Our target is a FIVAR domain-containing protein from Bacillales, possibly just one domain of it, and our binder is a nanobody.

The target sequence: IANEADPTQGMTTDTANSYKSKKREAEDEIQKAQQIINNGDATEQQITTETNRVNQAINALNKAKNDLRADKSQLEHAYNQLIQNVDTNDKK

The starting design: QVQLQESGGGLVQAGGSLRLSCAASGTIDSNDPMGWYRQAPGKEREFVATIFVNGLALYADSVKGRFTISRDNAKNTVYLQMNSLKPEDTAVYYCAVQDANGVADESDYTYWGQGTQVTVSS

Folding the sequences together gives this model.
Amino acid sequence: IANEADPTQGMTTDTANSYKSKKREAEDEIQKAQQIINNGDATEQQITTETNRVNQAINALNKAKNDLRADKSQLEHAYNQLIQNVDTNDKK
Amino acid sequence: QVQLQESGGGLVQAGGSLRLSCAASGTIDSNDPMGWYRQAPGKEREFVATIFVNGLALYADSVKGRFTISRDNAKNTVYLQMNSLKPEDTAVYYCAVQDANGVADESDYTYWGQGTQVTVSS
């Protein structure tokens, strides 16, 4: 088993917090974009600028989601190996 | 270099429906937003709808509830289902793909189709 200090626990917590942060940022930017689009005075450039910002936020969220999935997969793998080792020792 | 091929425009009576399609070819980033703008005679081009890679869509208030944008990322194709059409929807509809890495204040980073005419008669 890996005897790791706080970096391993922080890694899963950090990716979960990053995902939550990116989700909130994307939601805020989407709301801003809708308000700009609904503004009758908004120019094509203002709309394009804001849709680019929404897209950047979505891409960051997708990256954070993939990082979260990778960390969960690593934890599941380590857990399954621990259970396998315990089961083998118990059955002897 | 993205090439955009629009289709589905035409003449329709008020209350009718049309479905626009736009196939993107060439070097396209699947994360690039795809959308529709329209331009009526004598007016500035206006935003209609944009769809992002995750399926999120944004609509102009004038079309919300009547138009539905969708995309097929495998085919790099965006669609605009237009229902309950009104004469004020008459315009040339332009497909647009926004360069995700472009500077947001420069339109040179947006690729445009040639447009397809939609005419809604009363």
């Amino acid at each position: 088993i890996a005897n790791e200090a706080d970096p391993t626990q922080g890694m899963t917590t950090d990716t979960a917090n990053s995902y939550k942060s990116k989700k909130r940022e994307a939601e805020d930017e989407i709301q801003k974009a809708q308000q700009i689009i609904n503004n009758g005075d908004a120019t094509e450039q203002q709309i394009t600028t804001e849709t680019n910002r929404v897209n950047q936020a979505i891409n960051a969220l997708n990256k954070a989601k993939n990082d979260l999935r990778a960390d969960k997969s690593q934890l599941e793998h380590a857990y399954n190996q621990l259970i396998q080792n315990v089961d083998t020792n118990d059955k002897k | 270099q993205v090439q955009l091929q629009e289709s589905g425009g035409g003449l329709v009576q008020a209350g009718g429906s049309l479905r626009l399609s736009c196939a993107a070819s060439g070097t396209i980033d699947s994360n690039d937003p795809m959308g529709w703008y329209r331009q009526a005679p004598g007016k500035e081009r206006e935003f209609v709808a944009t769809i992002f890679v995750n399926g999120l869509a944004l609509y102009a208030d004038s079309v919300k509830g009547r138009f539905t944008i969708s995309r097929d990322n495998a085919k790099n194709t965006v669609y605009l289902q237009m229902n309950s059409l009104k004469p004020e929807d008459t315009a040339v509809y332009y497909c647009a793909v926004q360069d995700a890495n472009g500077v947001a204040d420069e339109s040179d980073y947006t690729y445009w189709g040639q447009g397809t005419q939609v005419t809604v008669s009363s």

We number sequentially along each chain, without an antibody scheme. Every structure and every change in binding here is computed rather than measured.

The nanobody sits against a helical surface. Its CDR2 residues F52, N54, L56 and L58 cover a largely hydrophobic stretch that includes target I30, I37, V54 and I58. CDR1 meets target N55, while Q98 in CDR3 hydrogen-bonds to target T48, T51 and N52. The framework joins in, with F47 against target I37 and I47, and R45 in a salt bridge with target E44. This design is our first reference.

## Round 1: G102A

G102A makes predicted binding stronger. The CDR3 glycine only grazes target N52, and alanine holds no steady contact, though binder D61 gains a hydrogen bond to target N38. Perhaps alanine steadies the loop. This variant becomes the reference.

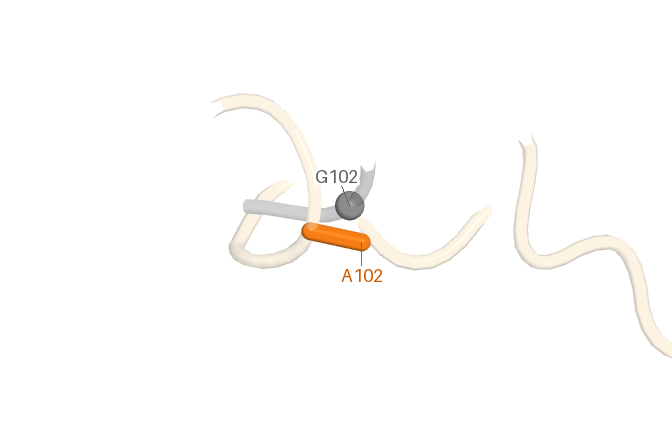
G102A has no target residue near enough to draw; close-ups show old side chains in gray, new ones in orange and target residues in blue. Here and below, any dashes link polar atoms that lie close in one sampled model; a bond that most other predictions lack is treated as absent in the text.

## Round 2: L58Y

Next to the reference, the L58Y variant is predicted to bind far worse. Leucine rests against target I37; with tyrosine, no reliable complex emerges. A large, polar-tipped ring may not fit there. We keep leucine.

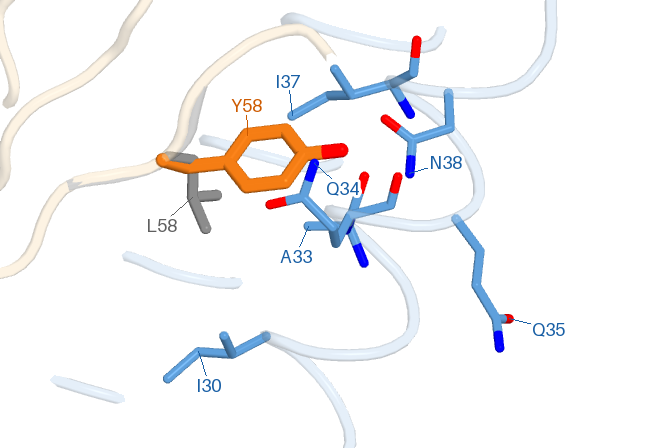
L58Y, overlaid on the earlier pose, near target I30, A33, Q34 and I37.

## Round 3: L58I

L58I brings a large loss in predicted affinity. Isoleucine is just as big and similarly hydrophobic, yet the placement becomes uncertain. It branches closer to the backbone, so the contact with target I37 probably depends on leucine's shape.

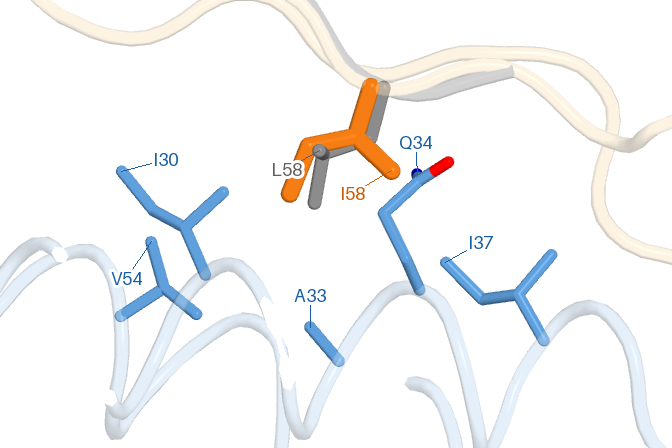
L58I near target I30, A33, Q34, I37 and V54.

## Round 4: F52N, Y59P, A100D, V103F

Make F52N, Y59P, A100D and V103F together, and predicted binding goes down sharply, with no trustworthy pose. In the reference, F52 covers target T51, V54, N55 and I58, and Y59's backbone hydrogen-bonds to target Q34. The two CDR3 residues contribute little contact. Losing the ring or constraining the backbone with proline could each hurt, but we cannot separate the swaps.

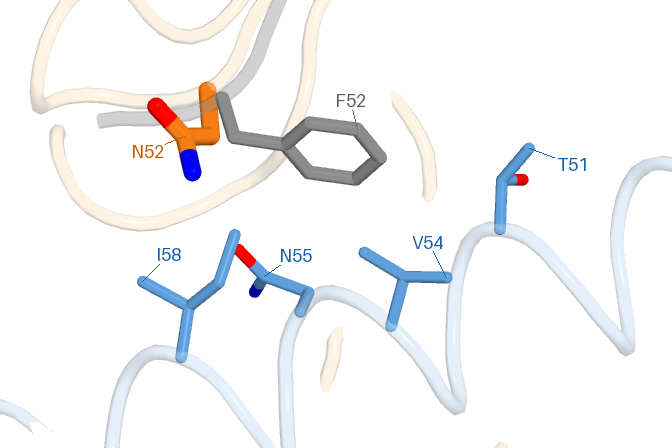
F52N, overlaid on the earlier pose, beside target T51, V54, N55 and I58.

## Round 5: P33F

Carrying P33F, the binder is greatly impaired in predicted binding. The CDR1 proline lies against target N55, and with phenylalanine the complex is no longer convincingly placed. The likely problem is bulk, so the reference stands.

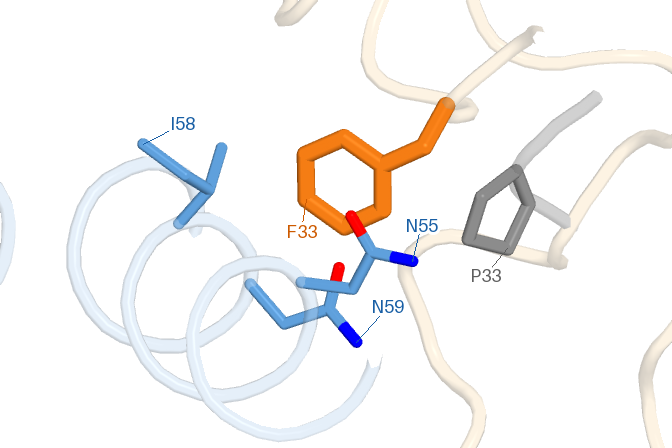
P33F near target N55, I58 and N59.

## Round 6: V53T, Y59P, A100D, D108A

V53T, Y59P, A100D and D108A make predicted binding much weaker. No dependable pose remains. Binder V53, A100 and D108 only brush the target in the reference, while Y59 makes that backbone bond to target Q34. Y59P and A100D also appear in round 4, which makes them suspects, though neither is isolated.

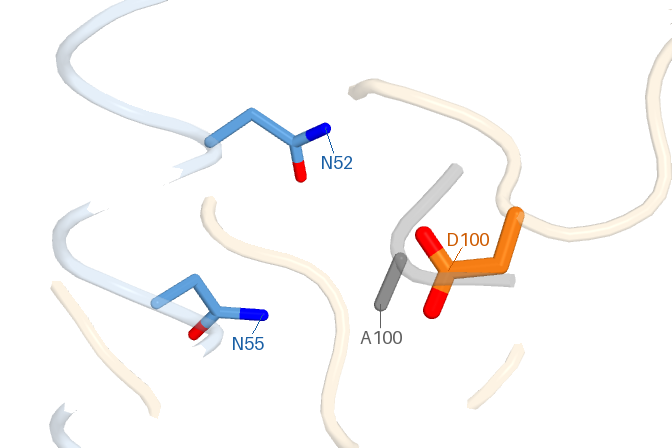
A100D, overlaid on the earlier pose, beside target N52 and N55.

## Round 7: P33A

Compared with the reference, the P33A variant is predicted to bind better. Alanine keeps the contact with target N55. Nearby, binder N31 now leans on target N59 and makes a backbone hydrogen bond to it, while Q98 shifts its packing from target T48 to T51. Taken with the phenylalanine result, this suggests that a small side chain lets CDR1 settle closer. We carry P33A forward.

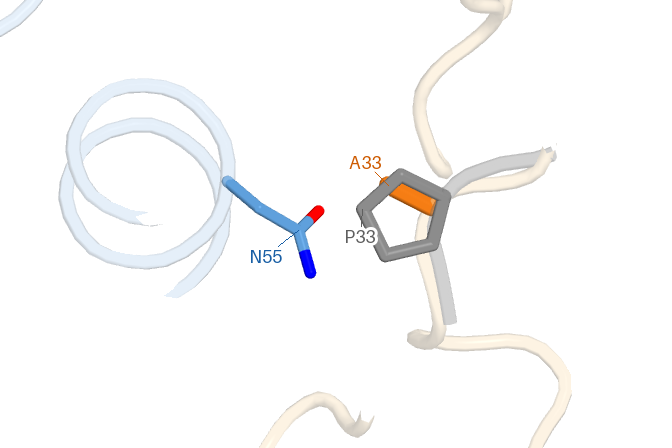
P33A beside target N55.

## Round 8: F52L

F52L gives a large drop in predicted affinity. Leucine still reaches target V54, N55 and I58 but loses T51, and binder Q98 stops packing there too. Binder T50 picks up target T51, and V53 gains contact and a backbone hydrogen bond with target N55, apparently without compensating. The broad aromatic ring seems to matter, so it stays.

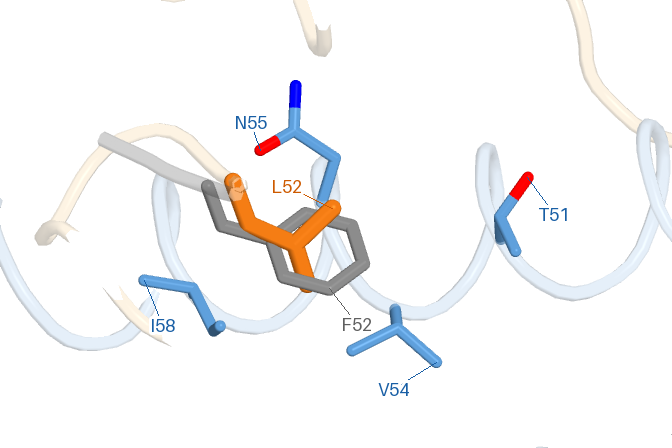
F52L beside target T51, V54, N55 and I58.

## Round 9: N54L

If you make N54L, predicted binding falls steeply. Asparagine lies against target I58, and leucine would seem a natural partner there, yet no credible pose results. The contacts don't explain this, and the reference holds.

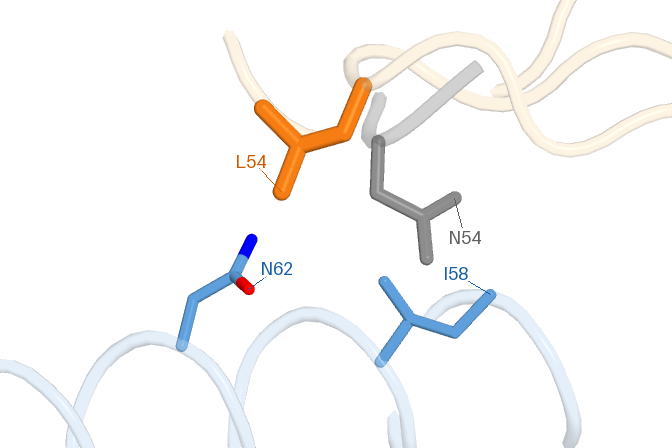
N54L, overlaid on the earlier pose, beside target I58 and N62.

## Round 10: D32Y, N54Q, Y59G, A104Y

With D32Y, N54Q, Y59G and A104Y, the binder's predicted binding is badly impaired. Glutamine keeps target I58 and adds packing and a hydrogen bond at target N62. Binder position 104 trades its packing on target R53 for a glancing touch of Q56, while positions 32 and 59 stay peripheral. A new hydrogen bond is no guarantee of a better design, and we drop the set.

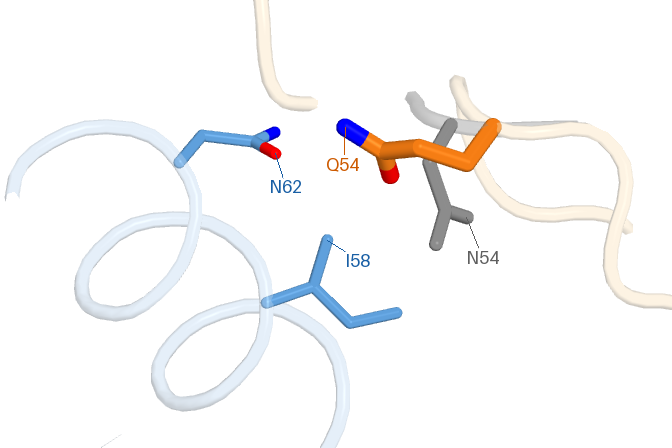
N54Q beside target I58 and N62.

## Round 11: N54L, L56I, S107D, Y109S

N54L, L56I, S107D and Y109S make predicted binding stronger. Binder L54 now spans target I58, L61 and N62. Position 56 moves its contact from target I30 to I58, and binder V53 settles against target I58, N59 and N62. In CDR3, D107 turns a faint contact into a hydrogen bond with target Q45, and S109 just reaches target N52. Binder Y37 lets go of target E44.

Remember that N54L alone fares far worse, so its effect appears to depend on its companions. CDR2 may be repacking as a unit around target I58, but no single swap earns the credit. All four enter the reference.

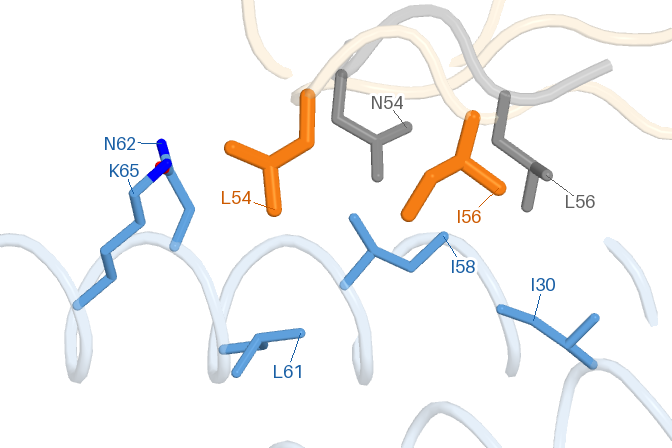
N54L and L56I near target I30, I58, L61, N62 and K65.

## Round 12: A104P

Next to the reference, the A104P variant is predicted to bind about equally well. Proline firms up light contacts with target N52, R53 and Q56, but binder V103 loses its backbone hydrogen bond to target N52. These changes may cancel, and we keep alanine.

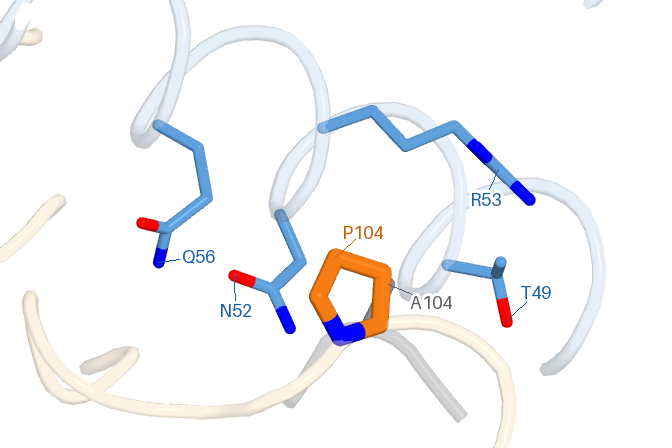
A104P near target T49, N52, R53 and Q56.

## Round 13: L58Y

L58Y, on the current reference, means a large loss in predicted affinity. Again, replacing the leucine against target I37 leaves no reliable pose. The remodelled CDR2 seems no more tolerant of this ring.

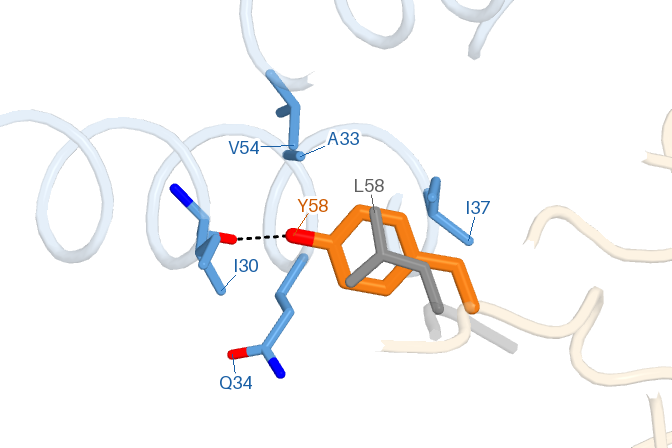
L58Y near target I30, A33, Q34, I37 and V54.

## Round 14: D99S

Make D99S, and predicted binding essentially stays put. Both side chains only skim target N52 and N55, although binder Q98 gains a hydrogen bond to the target's N52 backbone. The charge seems unimportant here, and the reference is unchanged.

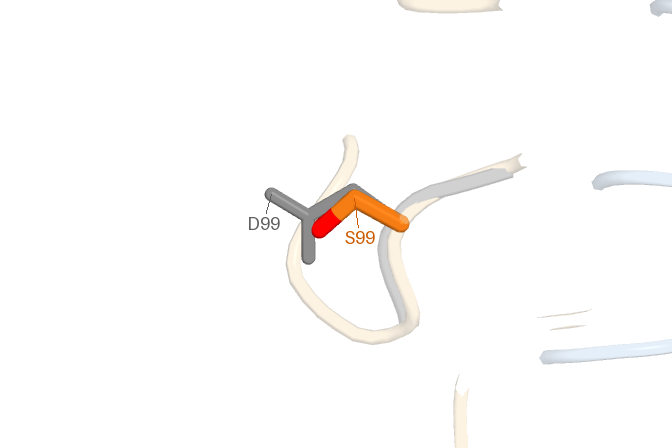
D99S, with no target residue near enough to draw.

## Round 15: D32L, A33S, F52K, D105L

Carrying D32L, A33S, F52K and D105L, the binder is severely impaired in predicted binding. Its placement becomes uncertain. Both aspartates are marginal in the reference, whereas A33 meets target N55 and F52 covers the patch around target V54. Putting a charge on that patch is a plausible cause, though untested alone.

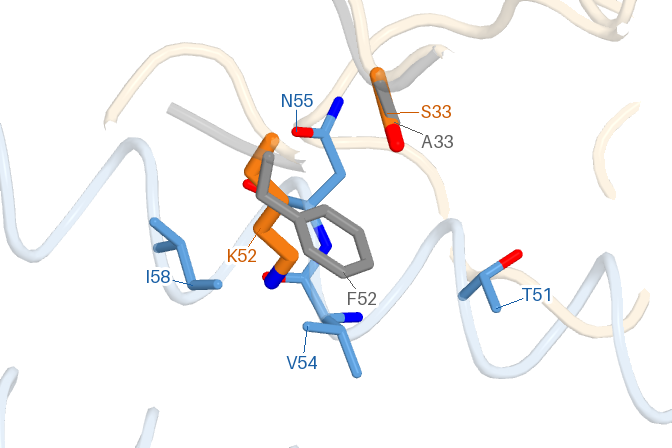
F52K and A33S, overlaid on the earlier pose, near target T51, V54, N55 and I58.

## Round 16: F52I, L54F, I56L, Q98A

F52I, L54F, I56L and Q98A make predicted binding far weaker, leaving no dependable pose. The CDR2 swaps all reshape side chains that meet target I58, and alanine cannot make Q98's hydrogen bonds to target T48 and T51. Any of these could contribute, and we keep none.

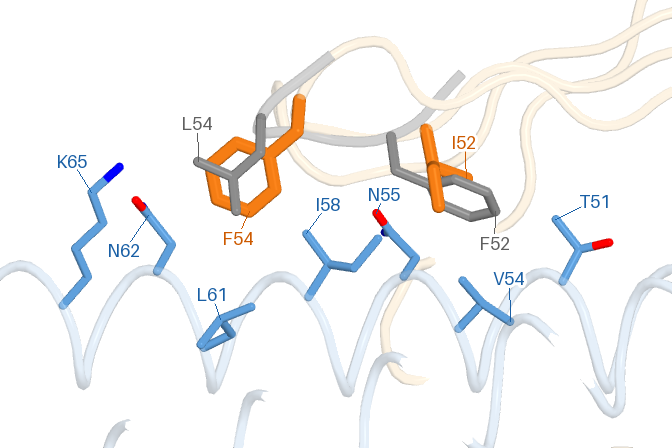
L54F and F52I near target T51, V54, N55, I58, L61, N62 and K65.

## What the target wants

The best design is the one from round 11, carrying P33A, N54L, L56I, G102A, S107D and Y109S. It is predicted to bind far better than the start, with a confidently modelled interface.

Its sequence: QVQLQESGGGLVQAGGSLRLSCAASGTIDSNDAMGWYRQAPGKEREFVATIFVLGIALYADSVKGRFTISRDNAKNTVYLQMNSLKPEDTAVYYCAVQDANAVADEDDSTYWGQGTQVTVSS

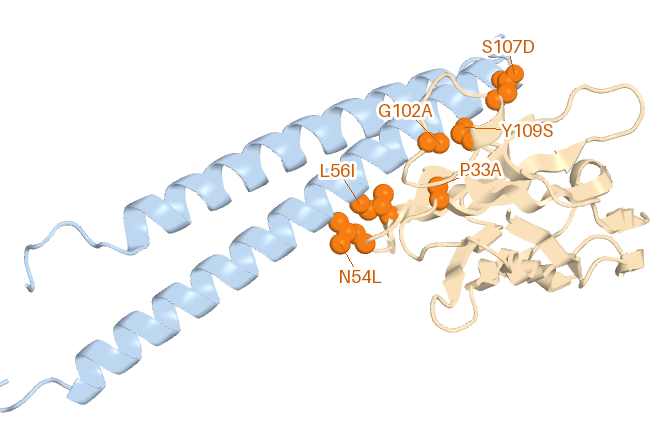
The final complex, with the target in pale blue, the binder in pale orange and side chains that differ from the start as orange spheres.

The predictions favor a closely fitted hydrophobic CDR2: aromatic F52 over target T51, V54, N55 and I58, leucine at binder position 58 against target I37, and V53, L54 and I56 gathered around target I58. The last two are supported only as part of their four-swap set. Small alanines are favored at binder position 33, facing target N55, and at 102 in CDR3.

Around this core, the modelled interface uses polar partners: binder Q98 for target T48 and T51, D107 for target Q45, R45 for target E44, and D61 for target N38. Framework Y37, F47 and W112 add aromatic packing, though their roles go untested.

The predictions argue against bulk at binder position 33, tyrosine or isoleucine at 58, giving up the ring at 52, and introducing L54 on its own. Against this target, they favor matching shape over simply adding hydrophobic surface.